# Reading the interface of a minibinder for a tyrosine phosphatase domain

The target is a tyrosine specific protein phosphatases domain-containing protein from Gammaproteobacteria, possibly a single domain of it. The site consists mostly of loops, with many charged side chains among a few nonpolar ones.

Target sequence: MEHLFFIDESVAGRSGPDKQMWDLEALKRQNIAAILSVNDGEMVHVSRLTALGMSYGHIPLSSNAPAKEGDVELCLTSLPRIINFIDHHKKRGIVLVHCRSGKDRTGLALAAYLIKSKGYGVNQAIEAIKSVRDIAFSAPKWDEFSVAVLMALKNA

The starting binder has 64 residues and three helices: MSLEQILFALYKQAMRAVGLDDDDDGDDDYYENSDDPERRRLYRRRQLIKQRYRQLMKKFGLSQ

Predicted structure:
């Protein structure tokens, strides 16, 4: 197992390759069709993963904990692109979403996907992520920041 | 041990020396805009270590 946590049959999260090295051949054997970096994308060996037939995207989310002015707007710009990437590539296999620790930025991206693509409520999505990654949203003030972003996303 | 594994081990060793280890749930970039000047200094040191690692990986054809 490559330290994946699944939020549904087609979509998983993980920490980045600079936290613990990835085994790209094992990811390919596990039917990973695409990898999406929502942070930490500069650490990914993109040429090797694409040579193995996996698609790659890099769509960063905000980097402050606690959040700073402008971070909600940054996330609201990126999250529709993140959701579209997930929905497009999950048709061919598993989409793996990651940041460095695989908890806060990854959790936000996966929760947004559950809301927009699977019809989850905001609190339902957050609890679903926490059921498979118990320390998700634990960075300073990220629990309330994530609720604010996801409420704004759902109402847009 | 491959060159990639050696460079990764050196990167991890350098990051541990500046307080970012495998058990730390904090991310290296959270401190960029902290009100605490010591945390801002740690961020800058971590970014230099990250840049050095990426430069070496690129130099030896091991990254994008």
């Amino acid at each position: 197992m490559e330290h994946l946590f699944f939020i549904d049959e087609s979509v998983a999260g993980r920490s980045g390759p600079d936290k613990q090295m990835w085994d790209l051949e094992a990811l390919k054997r596990q039917n990973i069709a695409a990898i999406l970096s929502v942070n930490d994308g500069e650490m990914v060996h993109v040429s090797r993963l694409t040579a193995l037939g996996m698609s790659y995207g890099h769509i960063p989310l905000s980097s402050n904990a606690p959040a700073k002015e402008g971070d909600v707007e940054l996330c609201l710009t990126s999250l529709p692109r993140i959701i579209n990437f997930i929905d497009h590539h999950k048709k061919r296999g598993i989409v793996l979403v990651h940041c460095r620790s695989g908890k806060d930025r990854t959790g936000l991206a996966l929760a947004a996907y559950l809301i927009k693509s699977k019809g989850y409520g905001v609190n339902q999505a957050i609890e679903a992520i926490k059921s498979v990654r118990d320390i998700a949203f634990s960075a300073p003030k990220w629990d309330e920041f994530s609720v604010a972003v996801l409420m704004a996303l759902k109402n847009a | 041990m491959s060159l990639e594994q050696i460079l990764f081990a050196l990167y991890k060793q350098a990051m541990r020396a500046v307080g970012l280890d495998d058990d730390d749930d904090g991310d290296d970039d959270y401190y960029e805009n902290s009100d605490d000047p010591e945390r801002r200094r740690l961020y800058r040191r971590r970014q230099l270590i990250k840049q050095r690692y990426r430069q070496l990986m690129k130099k030896f054809g091991l990254s994008q």

Everything said here about binding, contacts and outcomes alike, comes from computed structure predictions rather than measurements. Each step applies substitutions to the running best, initially the starting binder, and is compared with it. Residues belong to the binder unless marked as the target's.

## 1. D22Y, D29E and K50R

Problem: What follows from D22Y in the first loop, D29E in helix 2 and K50R in helix 3?

Solution: Predicted binding is far weaker, so the running best stays. Y22 loses the backbone hydrogen bond to target K19. E29 gives up hydrogen bonds to target N39 and S63 and a salt bridge to target R105. R50 pairs with target D18, D40 and E42 but approaches the like-charged target R100. No single substitution can be blamed.

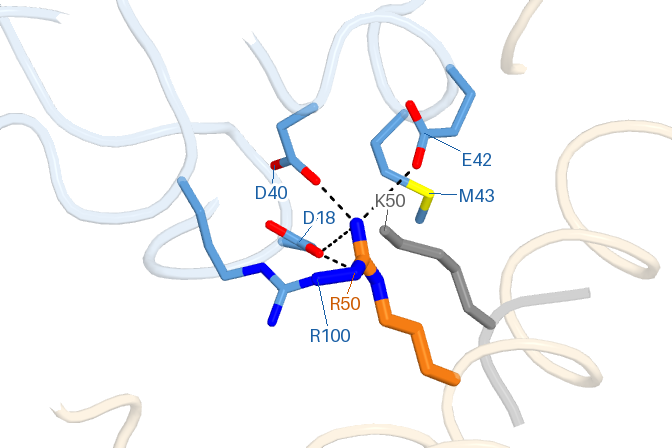
K50R with target D18, D40, E42, M43 and R100, showing the old side chain in gray, the new in orange and target residues in blue. In every panel, a dashed line is a polar contact in that particular model; only those that persist from model to model count as bonds in the text.

## 2. Q51K

Problem: How does Q51K, adding positive charge to helix 3, fare?

Solution: It ranks about the same and is not kept. Neither side chain has a lasting contact with the target, which probably explains the indifference.

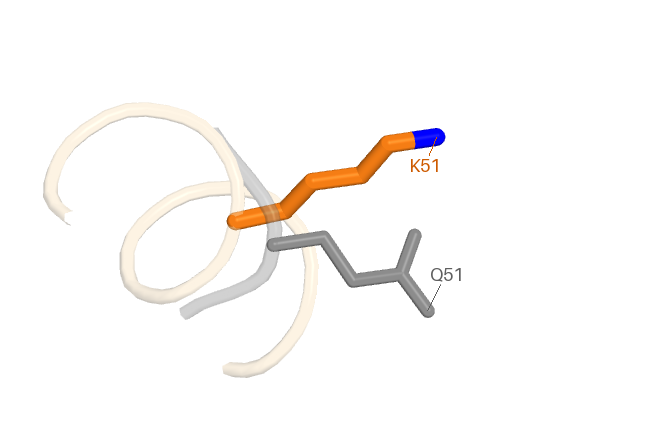
Q51K, with no target residue near enough to draw.

## 3. E4D

Problem: What happens when E4D shortens an acidic side chain in helix 1?

Solution: Predicted affinity is essentially unchanged, and E4 stays. D4 still rests against target M21 but loses the salt bridge to target R48, suggesting that this bridge is dispensable.

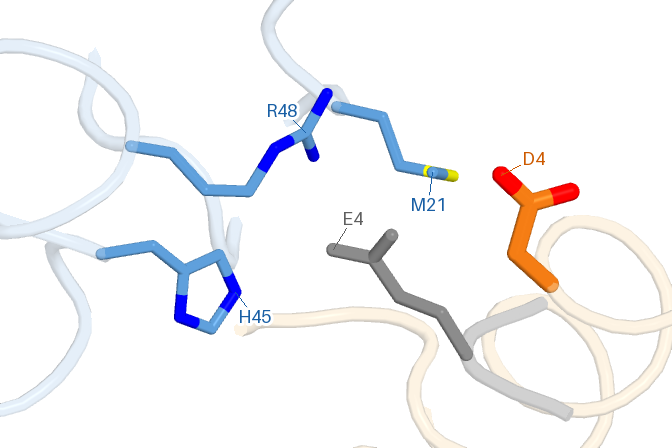
E4D with target M21, H45 and R48.

## 4. D29E, N33D and R54H

Problem: How do D29E and N33D in helix 2 combine with R54H in helix 3?

Solution: The variant ranks worse and is dropped. The binder shifts, and E29 again loses the bonds to target N39, S63 and R105. D33 no longer hydrogen-bonds to target N64 and K68. H54 only grazes target E42, whereas arginine bonded to its backbone and also lay against target M43. Any of these losses could contribute.

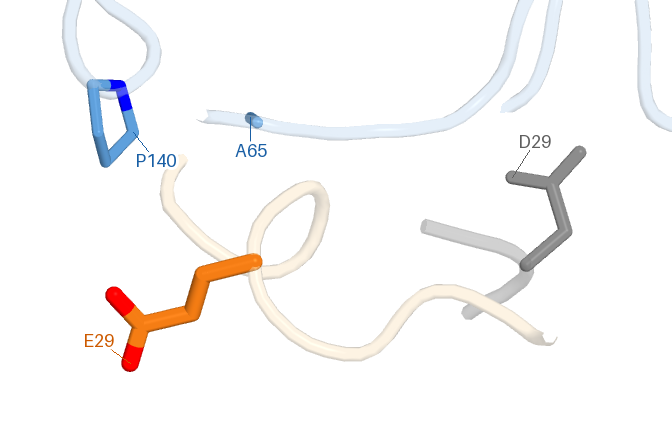
D29E with target A65 and P140, the old binder overlaid on the new pose.

## 5. D35S

Problem: What does D35S do in the loop after helix 2?

Solution: It is predicted to impair binding, so D35 stays. Aspartate forms a salt bridge with target K68, while the shorter, neutral serine finds no steady partner. The lost charge pairing is the likely cause.

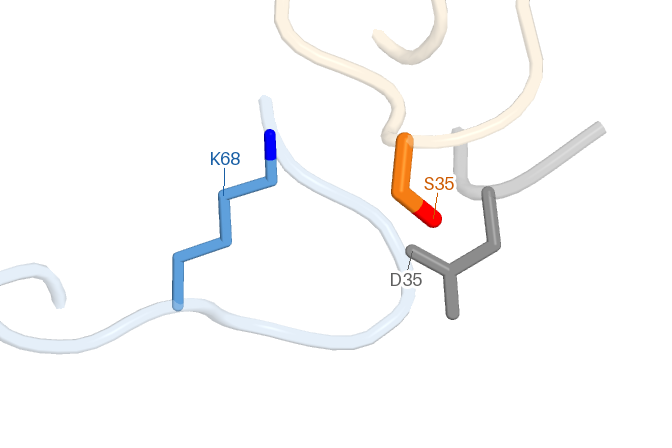
D35S with target K68.

## 6. Y30Q

Problem: Y30Q removes an aromatic ring from helix 2. What is the result?

Solution: The ranking holds level, and Y30 is retained. Both side chains lie against target S63, N64, A65 and R105. Q30 loses contact with target A139 and a hydrogen bond to target D104, but its backbone bonds to that of target A65. The ring appears replaceable.

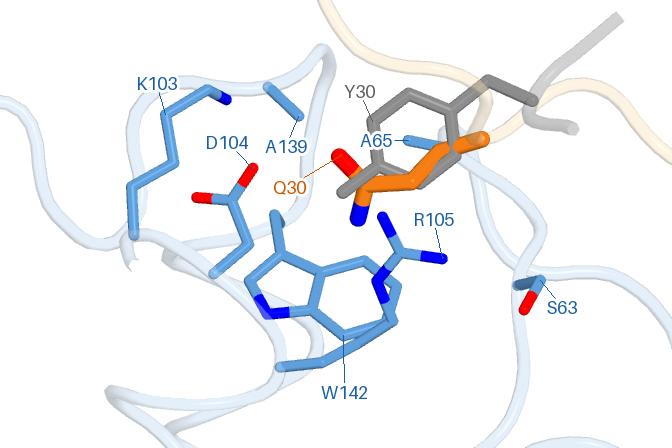
Y30Q with target S63, A65, K103, D104, R105, A139 and W142.

## 7. D22Q

Problem: How does the neutral amide of D22Q suit the first loop?

Solution: Predicted affinity decreases, and the substitution is discarded. The backbone hydrogen bond to target K19 survives, so local contacts do not explain the result. Farther away, N33 and D35 lose bonds to target K68, which may indicate an indirect effect of loop shape.

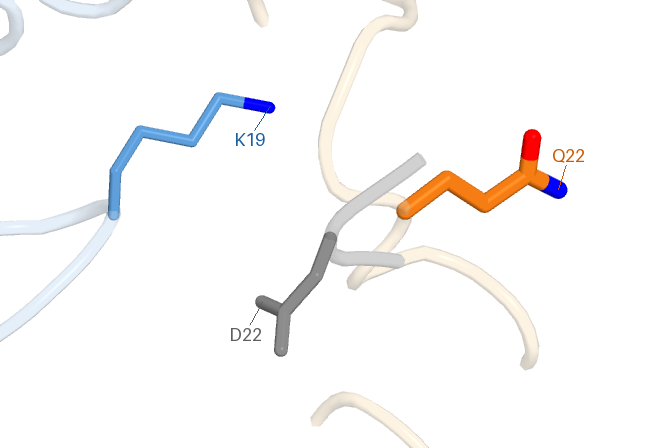
D22Q with target K19.

## 8. L20V

Problem: What comes of L20V, a smaller nonpolar residue in the first loop?

Solution: Predicted binding is about as strong as before, and L20 remains. Leucine leans on target R100, which valine scarcely reaches, so this packing seems to add little.

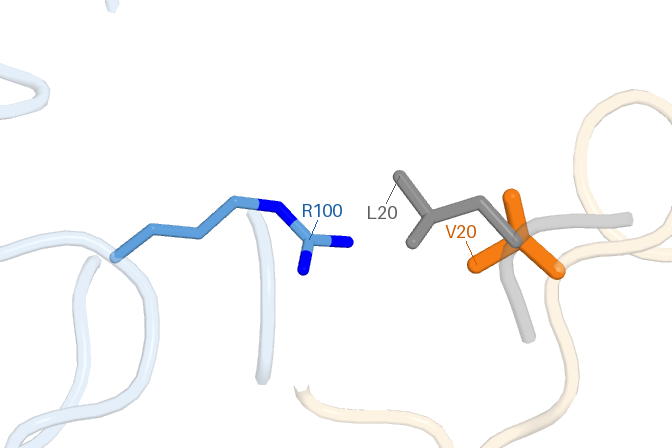
L20V with target R100.

## 9. E4S, Q5L and K50I

Problem: Where do E4S and Q5L in helix 1, with K50I in helix 3, leave the design?

Solution: They bring a large predicted loss and are not kept. The pose moves, and S4 loses the bridge to target R48 and most contact with target M21, which L5 still touches. I50 gives up lysine's salt bridge to target E42 and its packing against target M43. A branched, uncharged residue plausibly suits that acidic neighborhood poorly, but its effect is not isolated.

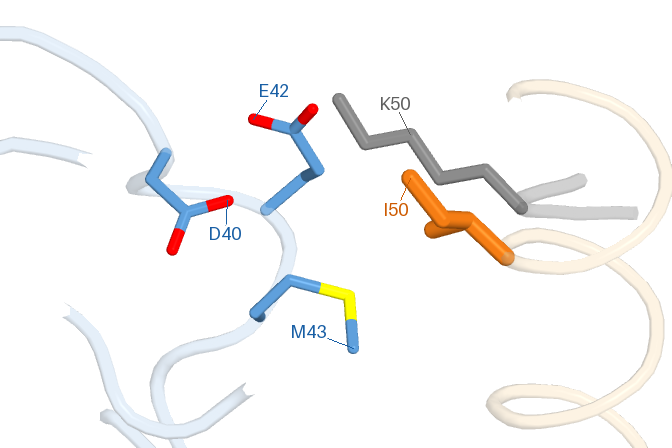
K50I with target D40, E42 and M43.

## 10. E4K

Problem: What is the effect of reversing a charge in helix 1 with E4K?

Solution: Predicted binding is weaker, so E4 stays. K4 keeps the packing against target M21 and loses the bridge to target R48. Since E4D loses that bridge harmlessly, the likelier problem is placing positive charge near the target's arginine.

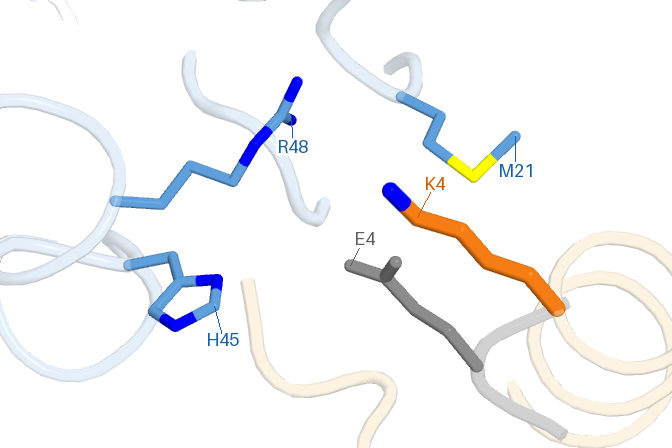
E4K with target M21, H45 and R48.

## 11. D22P

Problem: How does the design respond when D22P puts proline in the first loop?

Solution: Predicted affinity increases, and D22P enters the running best. P22 loses the backbone bond to target K19 and only brushes the target. However, D25 gains salt bridges to target K19 and R133, and D29 settles against target R100. Proline restricts the backbone, so it may favor a loop shape that presents D25 well, as glutamine apparently does not.

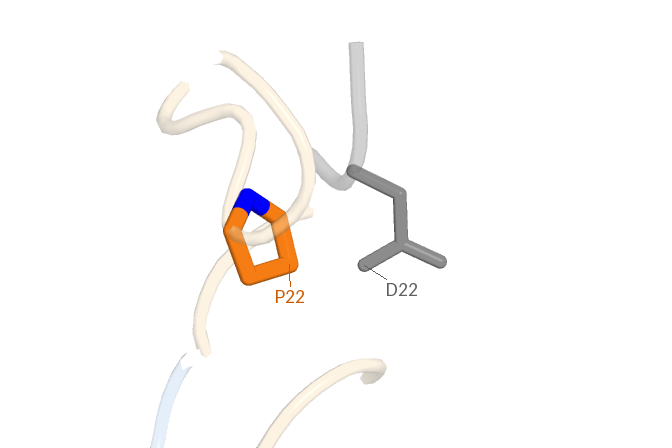
D22P, the old binder overlaid on the new pose, with no target residue near enough to draw.

## 12. G26H

Problem: G26H gives a glycine in the first loop a side chain. How does it rank?

Solution: It ranks about level and is not adopted. H26 makes a backbone hydrogen bond to target R100, which glycine only skims. D24 gains a salt bridge to that arginine as D28 loses its own, so the changes may cancel.

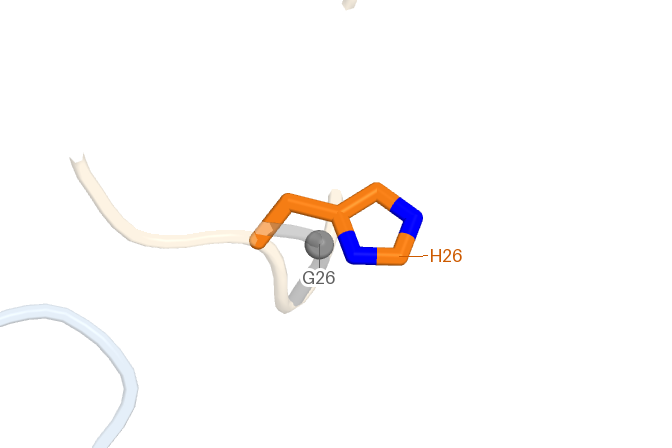
G26H, with no target residue near enough to draw.

## 13. E4T, K12E and D28G

Problem: What results from E4T and K12E in helix 1 plus D28G in helix 2?

Solution: The combination ranks far worse and is set aside. Beforehand, E4 pairs with target R48, K12 bonds to the backbone of target K19, and D28 pairs with target R100. The variant cannot be placed reliably on the target, so its contacts offer no explanation. Glycine may destabilize helix 2, but that is conjecture.

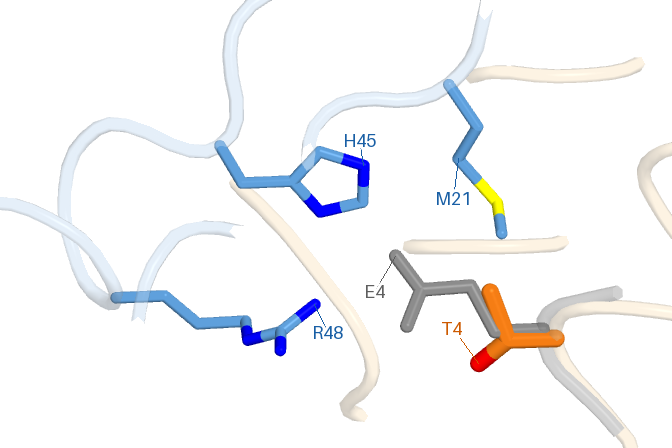
E4T with target M21, H45 and R48, the variant overlaid on the earlier design's pose.

## 14. Y11F, E32K and Q64D

Problem: What do Y11F in helix 1, E32K in helix 2 and Q64D at the C-terminus do together?

Solution: They are predicted to improve binding, and all join the running best. F11 stays against target D18, though without tyrosine's hydrogen bond. Position 32 has no steady contact before or after. Where Q64 simply rests on target V46 and S47, D64 hydrogen-bonds to their backbones and the serine's side chain, and touches target H45. A carboxylate is a good acceptor for such donors, but the credit cannot be divided among the substitutions.

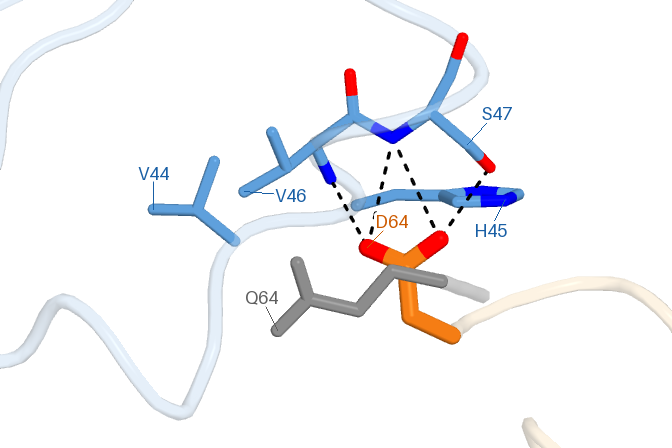
Q64D with target V44, H45, V46 and S47.

## 15. D25G

Problem: What happens when D25G removes a side chain from the first loop?

Solution: Predicted affinity decreases sharply, and D25 stays. Glycine keeps the backbone bond to target S101 but loses the salt bridges to target K19 and R133 and the packing against target K103 and I135. The aspartate appears to anchor the loop in this basic patch, and added flexibility may compound its loss.

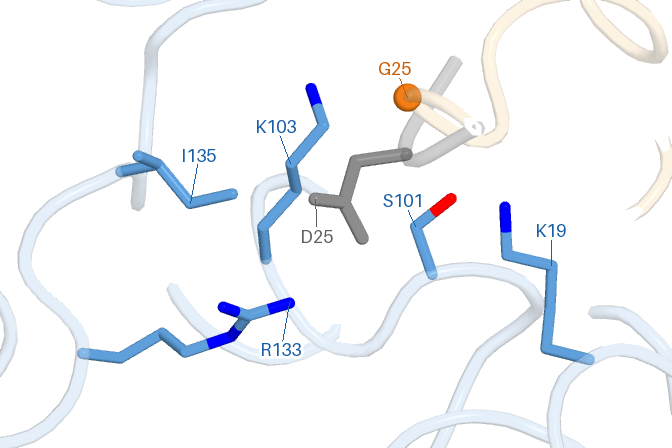
D25G with target K19, S101, K103, R133 and I135.

## 16. P22D, G26H and D29G

Problem: How do P22D and G26H in the first loop fare alongside D29G in helix 2?

Solution: The result is a predicted loss, leaving the running best unchanged. The backbone bond at position 22 moves from target R100 to target K19, while H26 keeps the one glycine now makes to target R100. G29 trades the salt bridge with target R105 for a backbone bond to target S63. D25 also loses its bridge to target R133, which fits the proposed role of proline without proving it.

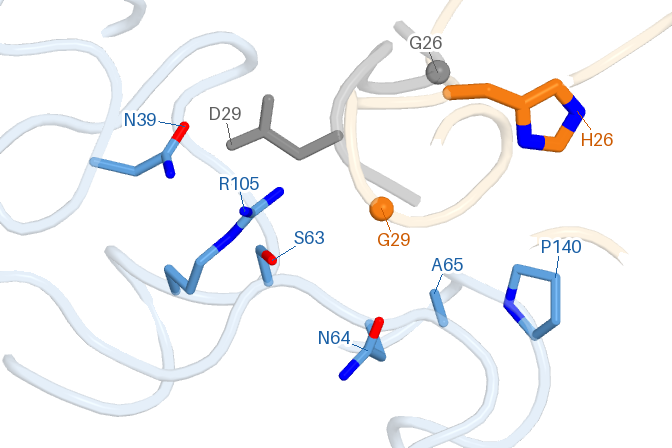
D29G and G26H with target N39, S63, N64, A65, R105 and P140.

## 17. G26H

Problem: What does G26H alone do in the running best that now carries F11, K32 and D64?

Solution: Predicted binding is stronger, and H26 is carried forward. Its backbone bonds to target R100 just as glycine's does, so its own contacts do not explain the gain. Nearby, D24 gains a salt bridge to target R100, and D27 settles against target S101 while losing its bridge to target R105. The contrast with step 12 suggests that the benefit depends on the rest of the sequence.

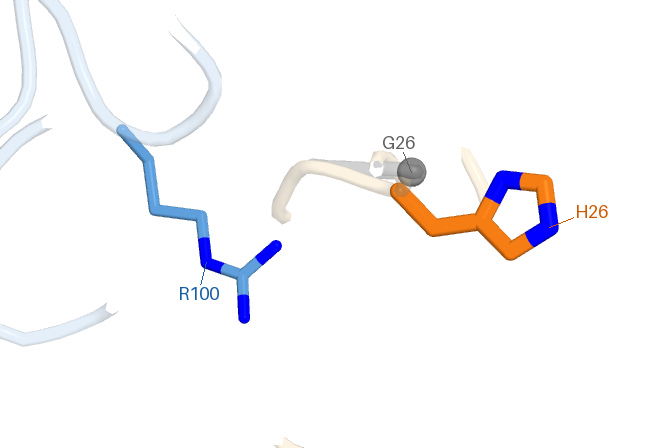
G26H with target R100.

## 18. D29W

Problem: D29W swaps an acid in helix 2 for a large aromatic residue. What follows?

Solution: Predicted affinity hardly moves, so D29 remains. Tryptophan loses the salt bridge to target R105 but spreads across target S63, N64, A65, D104, R105, A139 and W142, while D27 gains bridges to target R100 and R105. These contacts may offset the lost charge. Glutamate and glycine show no comparable packing here, though they appear only in combinations.

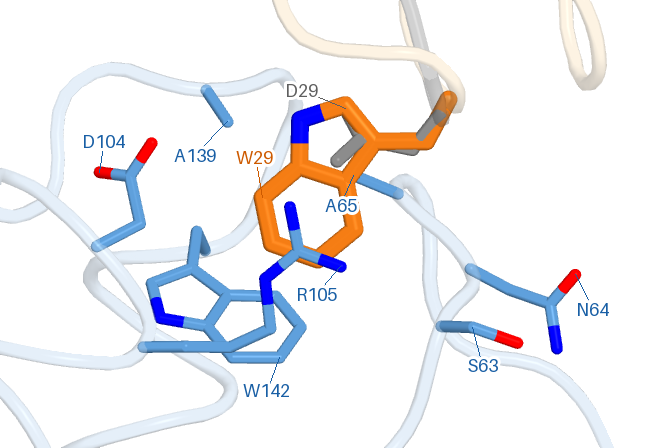
D29W with target S63, N64, A65, D104, R105, A139 and W142.

## The final design

The overall best comes from step 17. It carries Y11F, D22P, G26H, E32K and Q64D, ranks far better than the start, and has a confidently predicted interface.

Final sequence: MSLEQILFALFKQAMRAVGLDPDDDHDDDYYKNSDDPERRRLYRRRQLIKQRYRQLMKKFGLSD

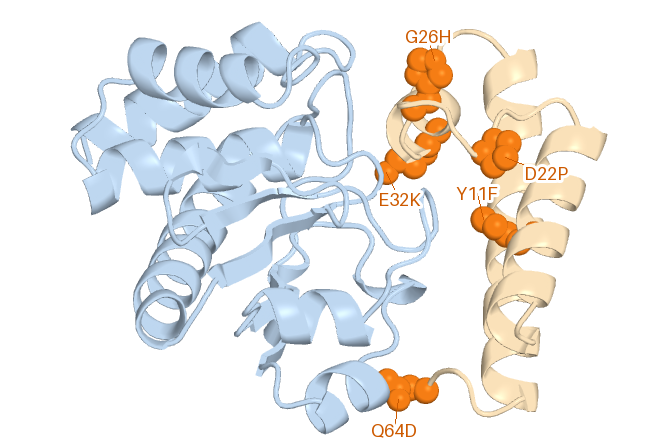
The final complex, with the target in pale blue, the binder in pale orange and side chains that differ from the start as orange spheres.

## What this target wants from a binder

The predictions favor an acidic loop set against the target's basic residues. The clearest case is aspartate at 25, paired with target K19 and R133. Proline at 22 seems to position it, histidine at 26 helps in the later sequence, and D24 and D27 engage target R100 and S101.

Around this loop, the modelled interface uses aromatic F8 and F11 against target D18, K50 paired with target E42, and Y53 and R54 against target M43. N33 hydrogen-bonds to target N64, K32 to target S63 in the final model, and D64 to target V46 and S47. None of these binder positions is tested alone. Aspartate is also favored over serine at 35 in the starting design.

There is room for aspartate at 4, valine at 20, tryptophan at 29, glutamine at 30 and lysine at 51, each tolerated individually. The predictions disfavor lysine at 4, glutamine at 22, the tested combinations that disturb several polar contacts at once and, most strongly among single substitutions, removing the side chain of D25.